Student: The target is 3-hydroxyacyl-ACP dehydratase from Actinomycetes.

Target sequence: MTQVVHDPSAAPGRTEAVASFPVDAGDPVFPGHYPGYPVLPGVYLIEYADRAVRAQPALAAGGPPVRLAAVERCRFLAPVYPGDVVTIALTAEDTEAGLRCTAKAATGRGPAADITLSYRREQAG

Starting minibinder: MLTLQDLLEMMLRNGREIFDDMADDAEVLFQPSGDYELQMREEEDPELGLPVHSMRVTYPTEDGERRTRNYIIYMDSDGVHVREVR

Predicted starting complex, target first:
């Protein structure tokens, strides 16, 4: 993740941001996935979305910790290849239990995934 | 305790080795992106008495239908286990 840009027009209790993830062609996953046809495993996009959520200033600056409780839905739309740049367009909303986040992953080839994550606020121990 | 975040990291690094009991469906998790869906959730399984993660995978089949498979994933003293459920 090389860049996070927040939208200052977001409503209170709602955060909008965009994060970018260059897909490193040297990633060791590609020789095995798949020989002769390197493609990013779809679950990497969920990891990217989670990192984008955790990079938000409220969480990164020592705010209340959250635990990923669900991938409510992830629909994979198109393959992602080495050398692509994945953009994650993130909307995060406070909930009573924690956060609900929607992430739209895209590349220069178009939409790649639609992801909805639920987080729960951890209680202090 | 296995968190959902821990499970996703394991899927990224060693998914094929961990999910070998899902032999046919493991390739869905690691195939090129296409028209498939994934759902995962922390749950408690009253029959096992253990925390589990449910996983649902929905994908197209060759006959133009869509197939849904459901799994539970849990950890005990022997390691991580994946079982299909219905």
């Amino acid at each position: 993740m090389t860049q996070v840009v927040h939208d200052p027009s977001a409503a209170p209790g709602r955060t909008e941001a965009v994060a970018s993830f260059p897909v490193d062609a040297g990633d060791p996953v590609f020789p095995g996935h798949y020989p002769g046809y390197p493609v990013l495993p779809g679950v990497y996009l969920i990891e990217y979305a989670d990192r984008a959520v955790r990079a938000q200033p409220a969480l990164a600056a020592g705010g209340p910790p959250v635990r990923l409780a669900a991938v409510e839905r992830c629909r994979f739309l198109a393959p992602v290849y080495p050398g692509d740049v994945v953009t994650i367009a993130l909307t995060a909303e406070d909930t009573e239990a924690g956060l609900r986040c929607t992430a739209k992953a895209a590349t220069g080839r178009g939409p790649a995934a639609d992801i909805t994550l639920s987080y729960r606020r951890e209680q202090a121990g | 305790m296995l968190t959902l975040q821990d499970l996703l990291e394991m899927m990224l690094r060693n998914g094929r080795e961990i999910f070998d009991d899902m032999a046919d469906d493991a390739e869905v998790l690691f195939q090129p992106s296409g028209d498939y869906e994934l759902q995962m959730r922390e749950e408690e399984d009253p029959e096992l008495g253990l925390p589990v993660h449910s996983m649902r995978v929905t994908y197209p089949t060759e006959d133009g239908e869509r197939r849904t498979r459901n799994y539970i994933i849990y950890m005990d003293s022997d390691g991580v286990h994946v079982r299909e459920v219905r």

All structures and binding effects here are computed, not measured.

The first candidate is L4F/R41K. What happens?

Tutor: In the binder's first helix, L4 packs against target L68, A69 and A70; on its first strand, R41 touches target A70 and forms a salt bridge with E72. Expected affinity hardly moves, so the starting design remains the reference, our running best. F4 keeps the same partners, suggesting room for a ring, while K41 loses the bridge.

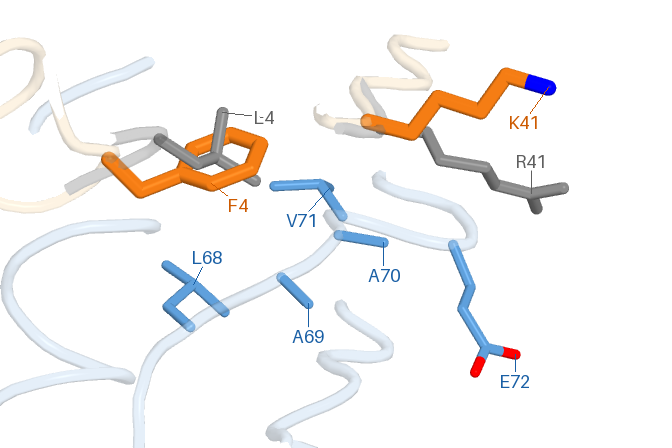
L4F/R41K near target L68, A69, A70 and E72, with old side chains gray, new ones orange and target residues blue. These views use one predicted model apiece and draw its polar contacts as dashes; a bond that most other predictions lack is treated as absent in the text.

Student: What about Q31R/S33T?

Tutor: Binder Q31, in the third helix, grazes target H33 and Y34, and loop residue S33 rests on target A78 and P79. No real affinity change is expected, and the reference stays. R31 lies against target Y34 and Y37 while T33 loses steady contact, so gain and loss may cancel.

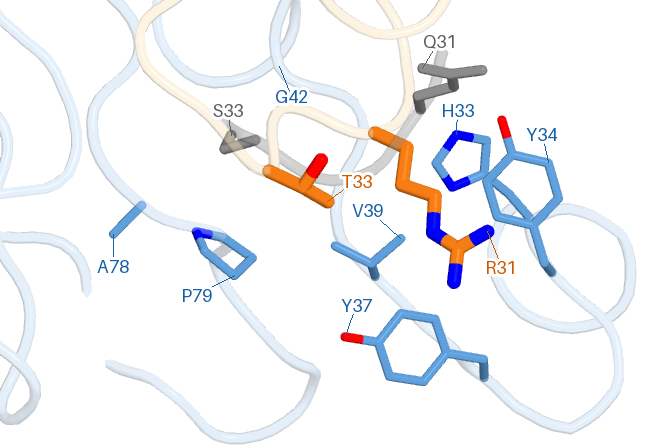
Q31R/S33T near target H33, Y34, Y37, A78 and P79.

Student: And Q5Y/E37W?

Tutor: Binder Q5 hydrogen-bonds to target D50 and R54, while strand residue E37 pairs with target R73 and touches R75. This candidate is expected to reduce affinity and is dropped. Both aromatics lean on charged target residues, but packing probably cannot replace the lost hydrogen bonds and salt bridge.

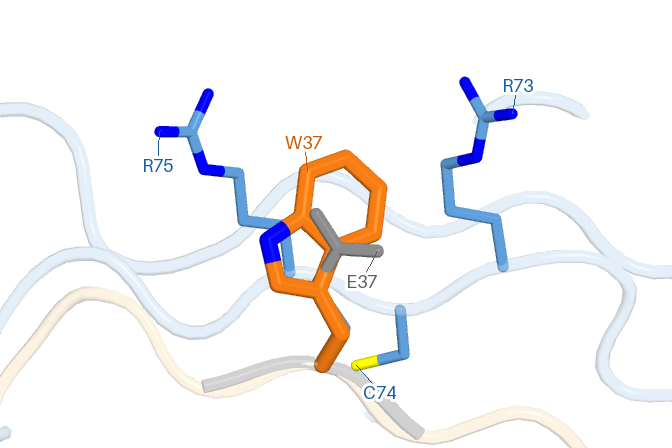
E37W beside target R73 and R75.

Student: How does L8A/S33D fare?

Tutor: Binder L8, in the first helix, packs against target I46, and S33 meets target A78 and P79. Reduced affinity is expected, so the reference holds. A8 makes no steady contact, D33 only brushes P79, and the binder's links from Q5 to D50 and R41 to E72 disappear. Lost hydrophobic packing is a plausible cause.

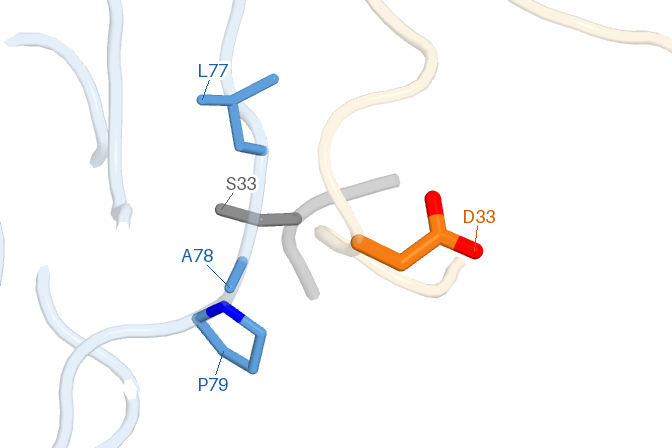
S33D near target A78 and P79, with the old binder laid onto the new pose.

Student: Next is L12I/F19Y.

Tutor: Binder L12 sits against target V43, Y44 and E47; F19, in the second helix, has no steady partner. The pair is expected to enhance affinity and becomes the reference. I12 keeps those neighbors, Y19 grazes target V43, and binder M11 now packs there too, although L4 loses target A69. A snugger fit around V43 may explain it, but neither edit can be credited alone.

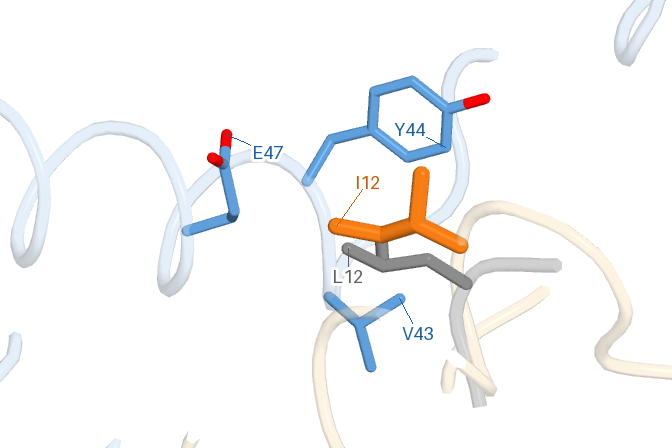
L12I against target V43, Y44 and E47.

Student: What does E37R/M40L do?

Tutor: Binder E37 bridges to target R73, and M40 both packs against target V71 and pairs with its backbone. Expected affinity falls sharply, and we keep the reference. R37 gives up the bridge and puts positive charge near target R75, while L40 retains its contacts. Repulsion could contribute, as could leucine's branched shape, but this pair cannot separate them.

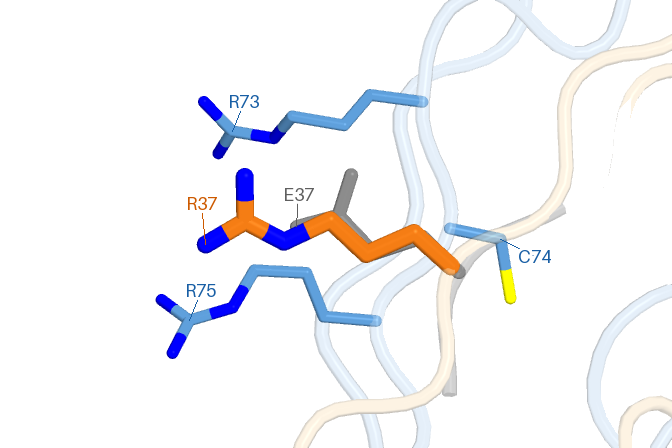
E37R beside target R73 and R75.

Student: And M1G/P32W?

Tutor: Binder M1 has no steady contact, and P32 only skims target V39 and P79. These edits are expected to enhance affinity, and both join the reference. G1 stays uninvolved, whereas W32 packs against target Y34 and Y37, and binder E42 gains packing on target R67. A broad ring meeting the tyrosines is the likeliest explanation.

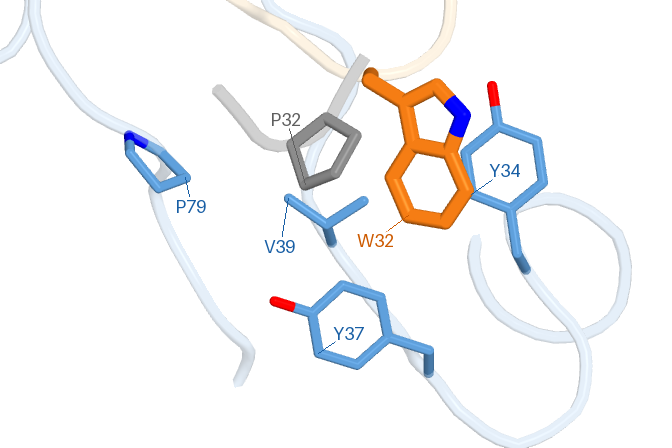
P32W among target Y34, Y37, V39 and P79.

Student: What comes of M11I/L50Q?

Tutor: Binder M11 rests on target V43, while L50, on the second strand, has no steady target contact. The candidate is expected to reduce affinity, so it is set aside. I11 still touches V43 and Q50 gains no partner; the contacts don't explain the decline.

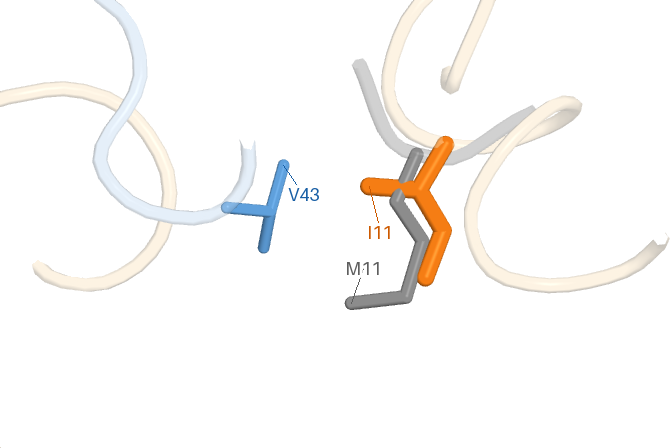
M11I next to target V43.

Student: How about R13E/Q31N?

Tutor: In the reference, binder R13 hydrogen-bonds to target Y44 and forms a salt bridge with E47. Binder Q31 touches target Y34 and makes a backbone hydrogen bond with H33. Affinity is expected to drop, leaving the reference in place. N31 packs and hydrogen-bonds with Y34, but E13 loses both partners. Losing the positive charge opposite E47 probably matters.

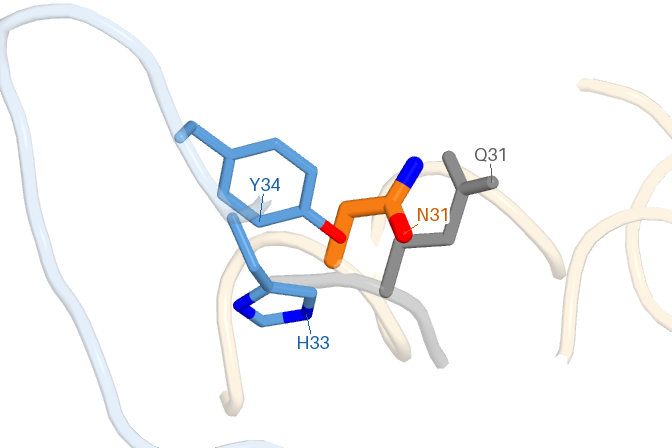
Q31N near target H33 and Y34.

Student: Then I12M/W32P?

Tutor: Binder I12 contacts target V43, Y44 and E47, and W32 lies against target Y34 and Y37. This is expected to reduce affinity and isn't kept. M12 has the same neighbors, while P32 returns to target V39 and P79. That supports a role for the tyrosine packing, though methionine may also fit less well.

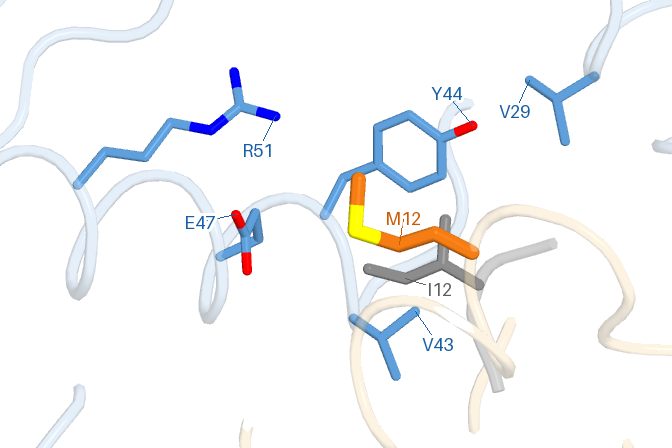
I12M against target V43, Y44 and E47.

Student: What happens with R13S/L38W?

Tutor: Binder R13 holds target Y44 and E47; L38 pairs with the backbone of target C74 and touches F76. Lower affinity is expected, so the reference stands. W38 keeps its contacts and adds target V43 and I46, but binder F30 loses V43 and S13 has no steady partner. Both replacements of R13 accompany a decline, which points to the arginine, although tryptophan could also crowd the site.

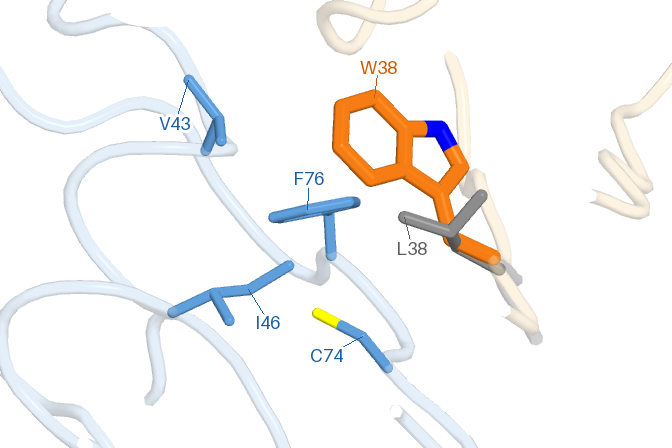
L38W among target V43, I46, C74 and F76.

Student: And L4V/Q5L?

Tutor: Binder L4 covers target L68, A69 and A70, while Q5 hydrogen-bonds to target D50 and R54 and touches L68. A large reduction in affinity is expected, and the candidate is discarded. V4 reaches only L68, and L5 lies against target E47 and D50 without hydrogen bonds. Binder M11 and F30 also lose target V43, and I12 loses E47, suggesting that a poorly anchored helix disturbs packing farther along.

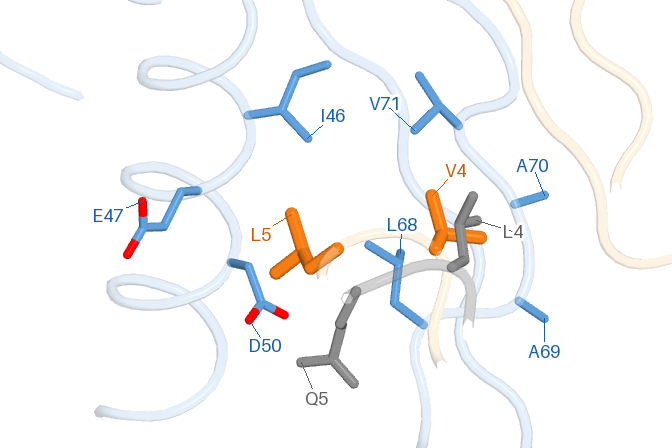
L4V/Q5L near target E47, D50, L68, A69 and A70.

Student: What about Y19I/D35H?

Tutor: Binder Y19 brushes target V43, and loop residue D35 forms a salt bridge with target R75. The pair is expected to reduce affinity greatly, so we stay with the reference. I19 loses contact, and H35 trades the bridge for a backbone hydrogen bond with target F76. Binder W32 also loses target Y37, and E42 its packing on R67. The missing acid may be central, though Y19 could matter too.

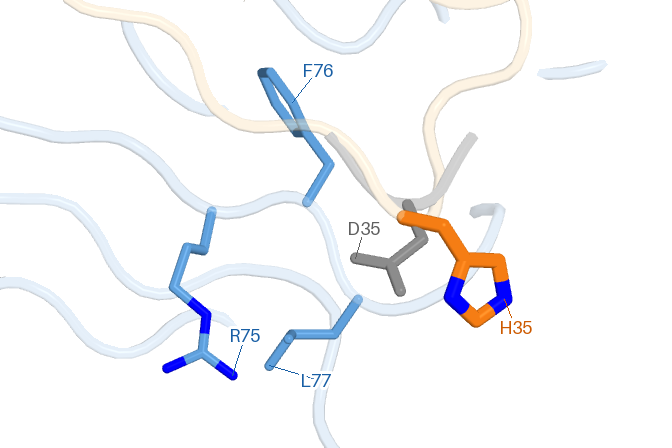
D35H beside target R75 and F76.

Student: How does W32H/E37R turn out?

Tutor: Binder W32 packs against target Y34 and Y37, and E37 pairs with target R73. Affinity is expected to stay about level, and the reference is unchanged. H32 keeps Y34 and picks up target V39, so a smaller ring may suffice. R37 again sits near the positive R75, apparently at little cost. That shifts suspicion for the earlier E37R/M40L result toward M40L, though the surrounding sequence differs.

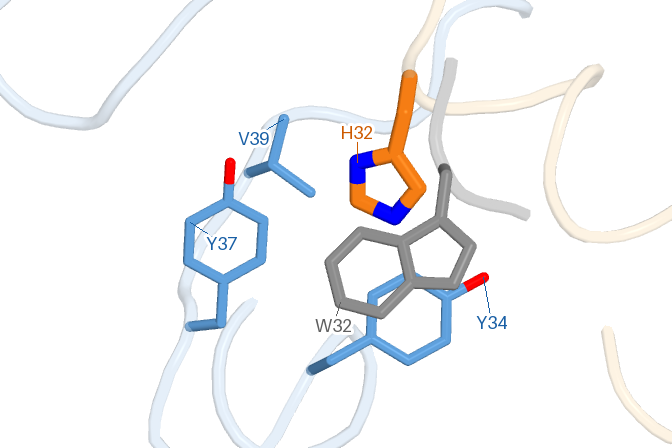
W32H among target Y34, Y37 and V39.

Student: And L4I/M40Q?

Tutor: Binder L4 packs against target L68, A69 and A70, and M40 against target V71, with which it also pairs backbones. Expected affinity drops steeply, and neither edit is kept. The predicted placement is too uncertain to read new contacts. Perhaps a polar side chain suits V71 poorly, or position 4 dislikes branching near the backbone, which isoleucine shares with valine.

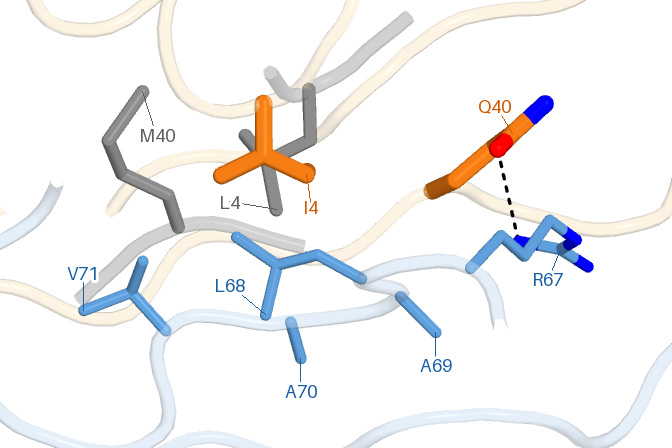
L4I/M40Q near target L68, A69, A70 and V71.

Student: What does L8I/M40F do?

Tutor: Binder L8 touches target I46, and M40 lies on target V71. Little change in affinity is expected, so the reference remains. Both replacements preserve those contacts, though binder R41 loses target A70 and E72, and E42 its packing on R67. Given leucine's showing at position 40, shape may matter there as well as hydrophobicity.

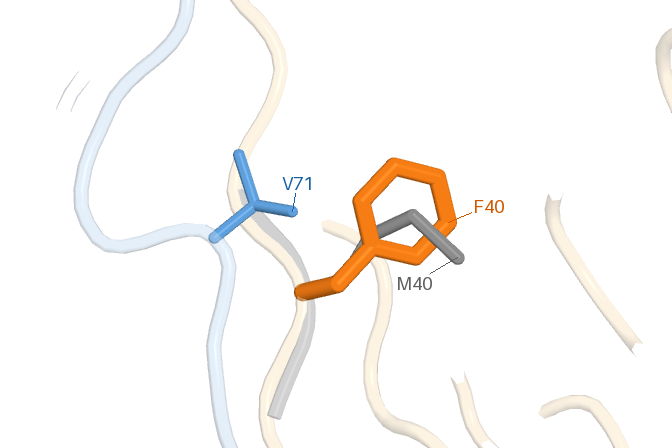
M40F against target V71.

Student: Which design is best overall?

Tutor: The one carrying M1G/L12I/F19Y/P32W, which is expected to enhance affinity over the start and has a confidently predicted interface.

Final sequence: GLTLQDLLEMMIRNGREIYDDMADDAEVLFQWSGDYELQMREEEDPELGLPVHSMRVTYPTEDGERRTRNYIIYMDSDGVHVREVR

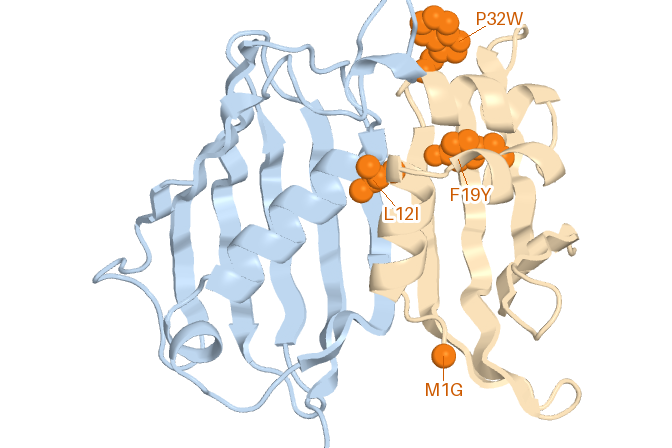
The final complex, with the target pale blue, the binder pale orange and side chains that differ from the start as orange spheres.

Student: So what does this target want from a binder?

Tutor: The predictions favor a strand whose positions 36, 38, 40 and 42 pair with the backbones of target F76, C74, V71 and A69, with methionine or phenylalanine at 40. Beside it, they favor a helix with hydrophobic side chains: leucine or phenylalanine at 4 for target L68 to A70, leucine or isoleucine at 8 for I46, and M11 and I12 for V43. An aromatic ring at binder 32 suits target Y34, and Y19 is worth retaining.

The favored polar anchors are binder Q5 for target D50 and R54, R13 for Y44 and E47, and D35 for R75. The salt bridges from binder E37 and R41 look more negotiable.

The predictions argue against removing those anchors, shrinking position 8, or using valine or isoleucine at 4, proline at 32, or leucine or glutamine at 40. Since every candidate changes two residues, each single-position preference remains an inference.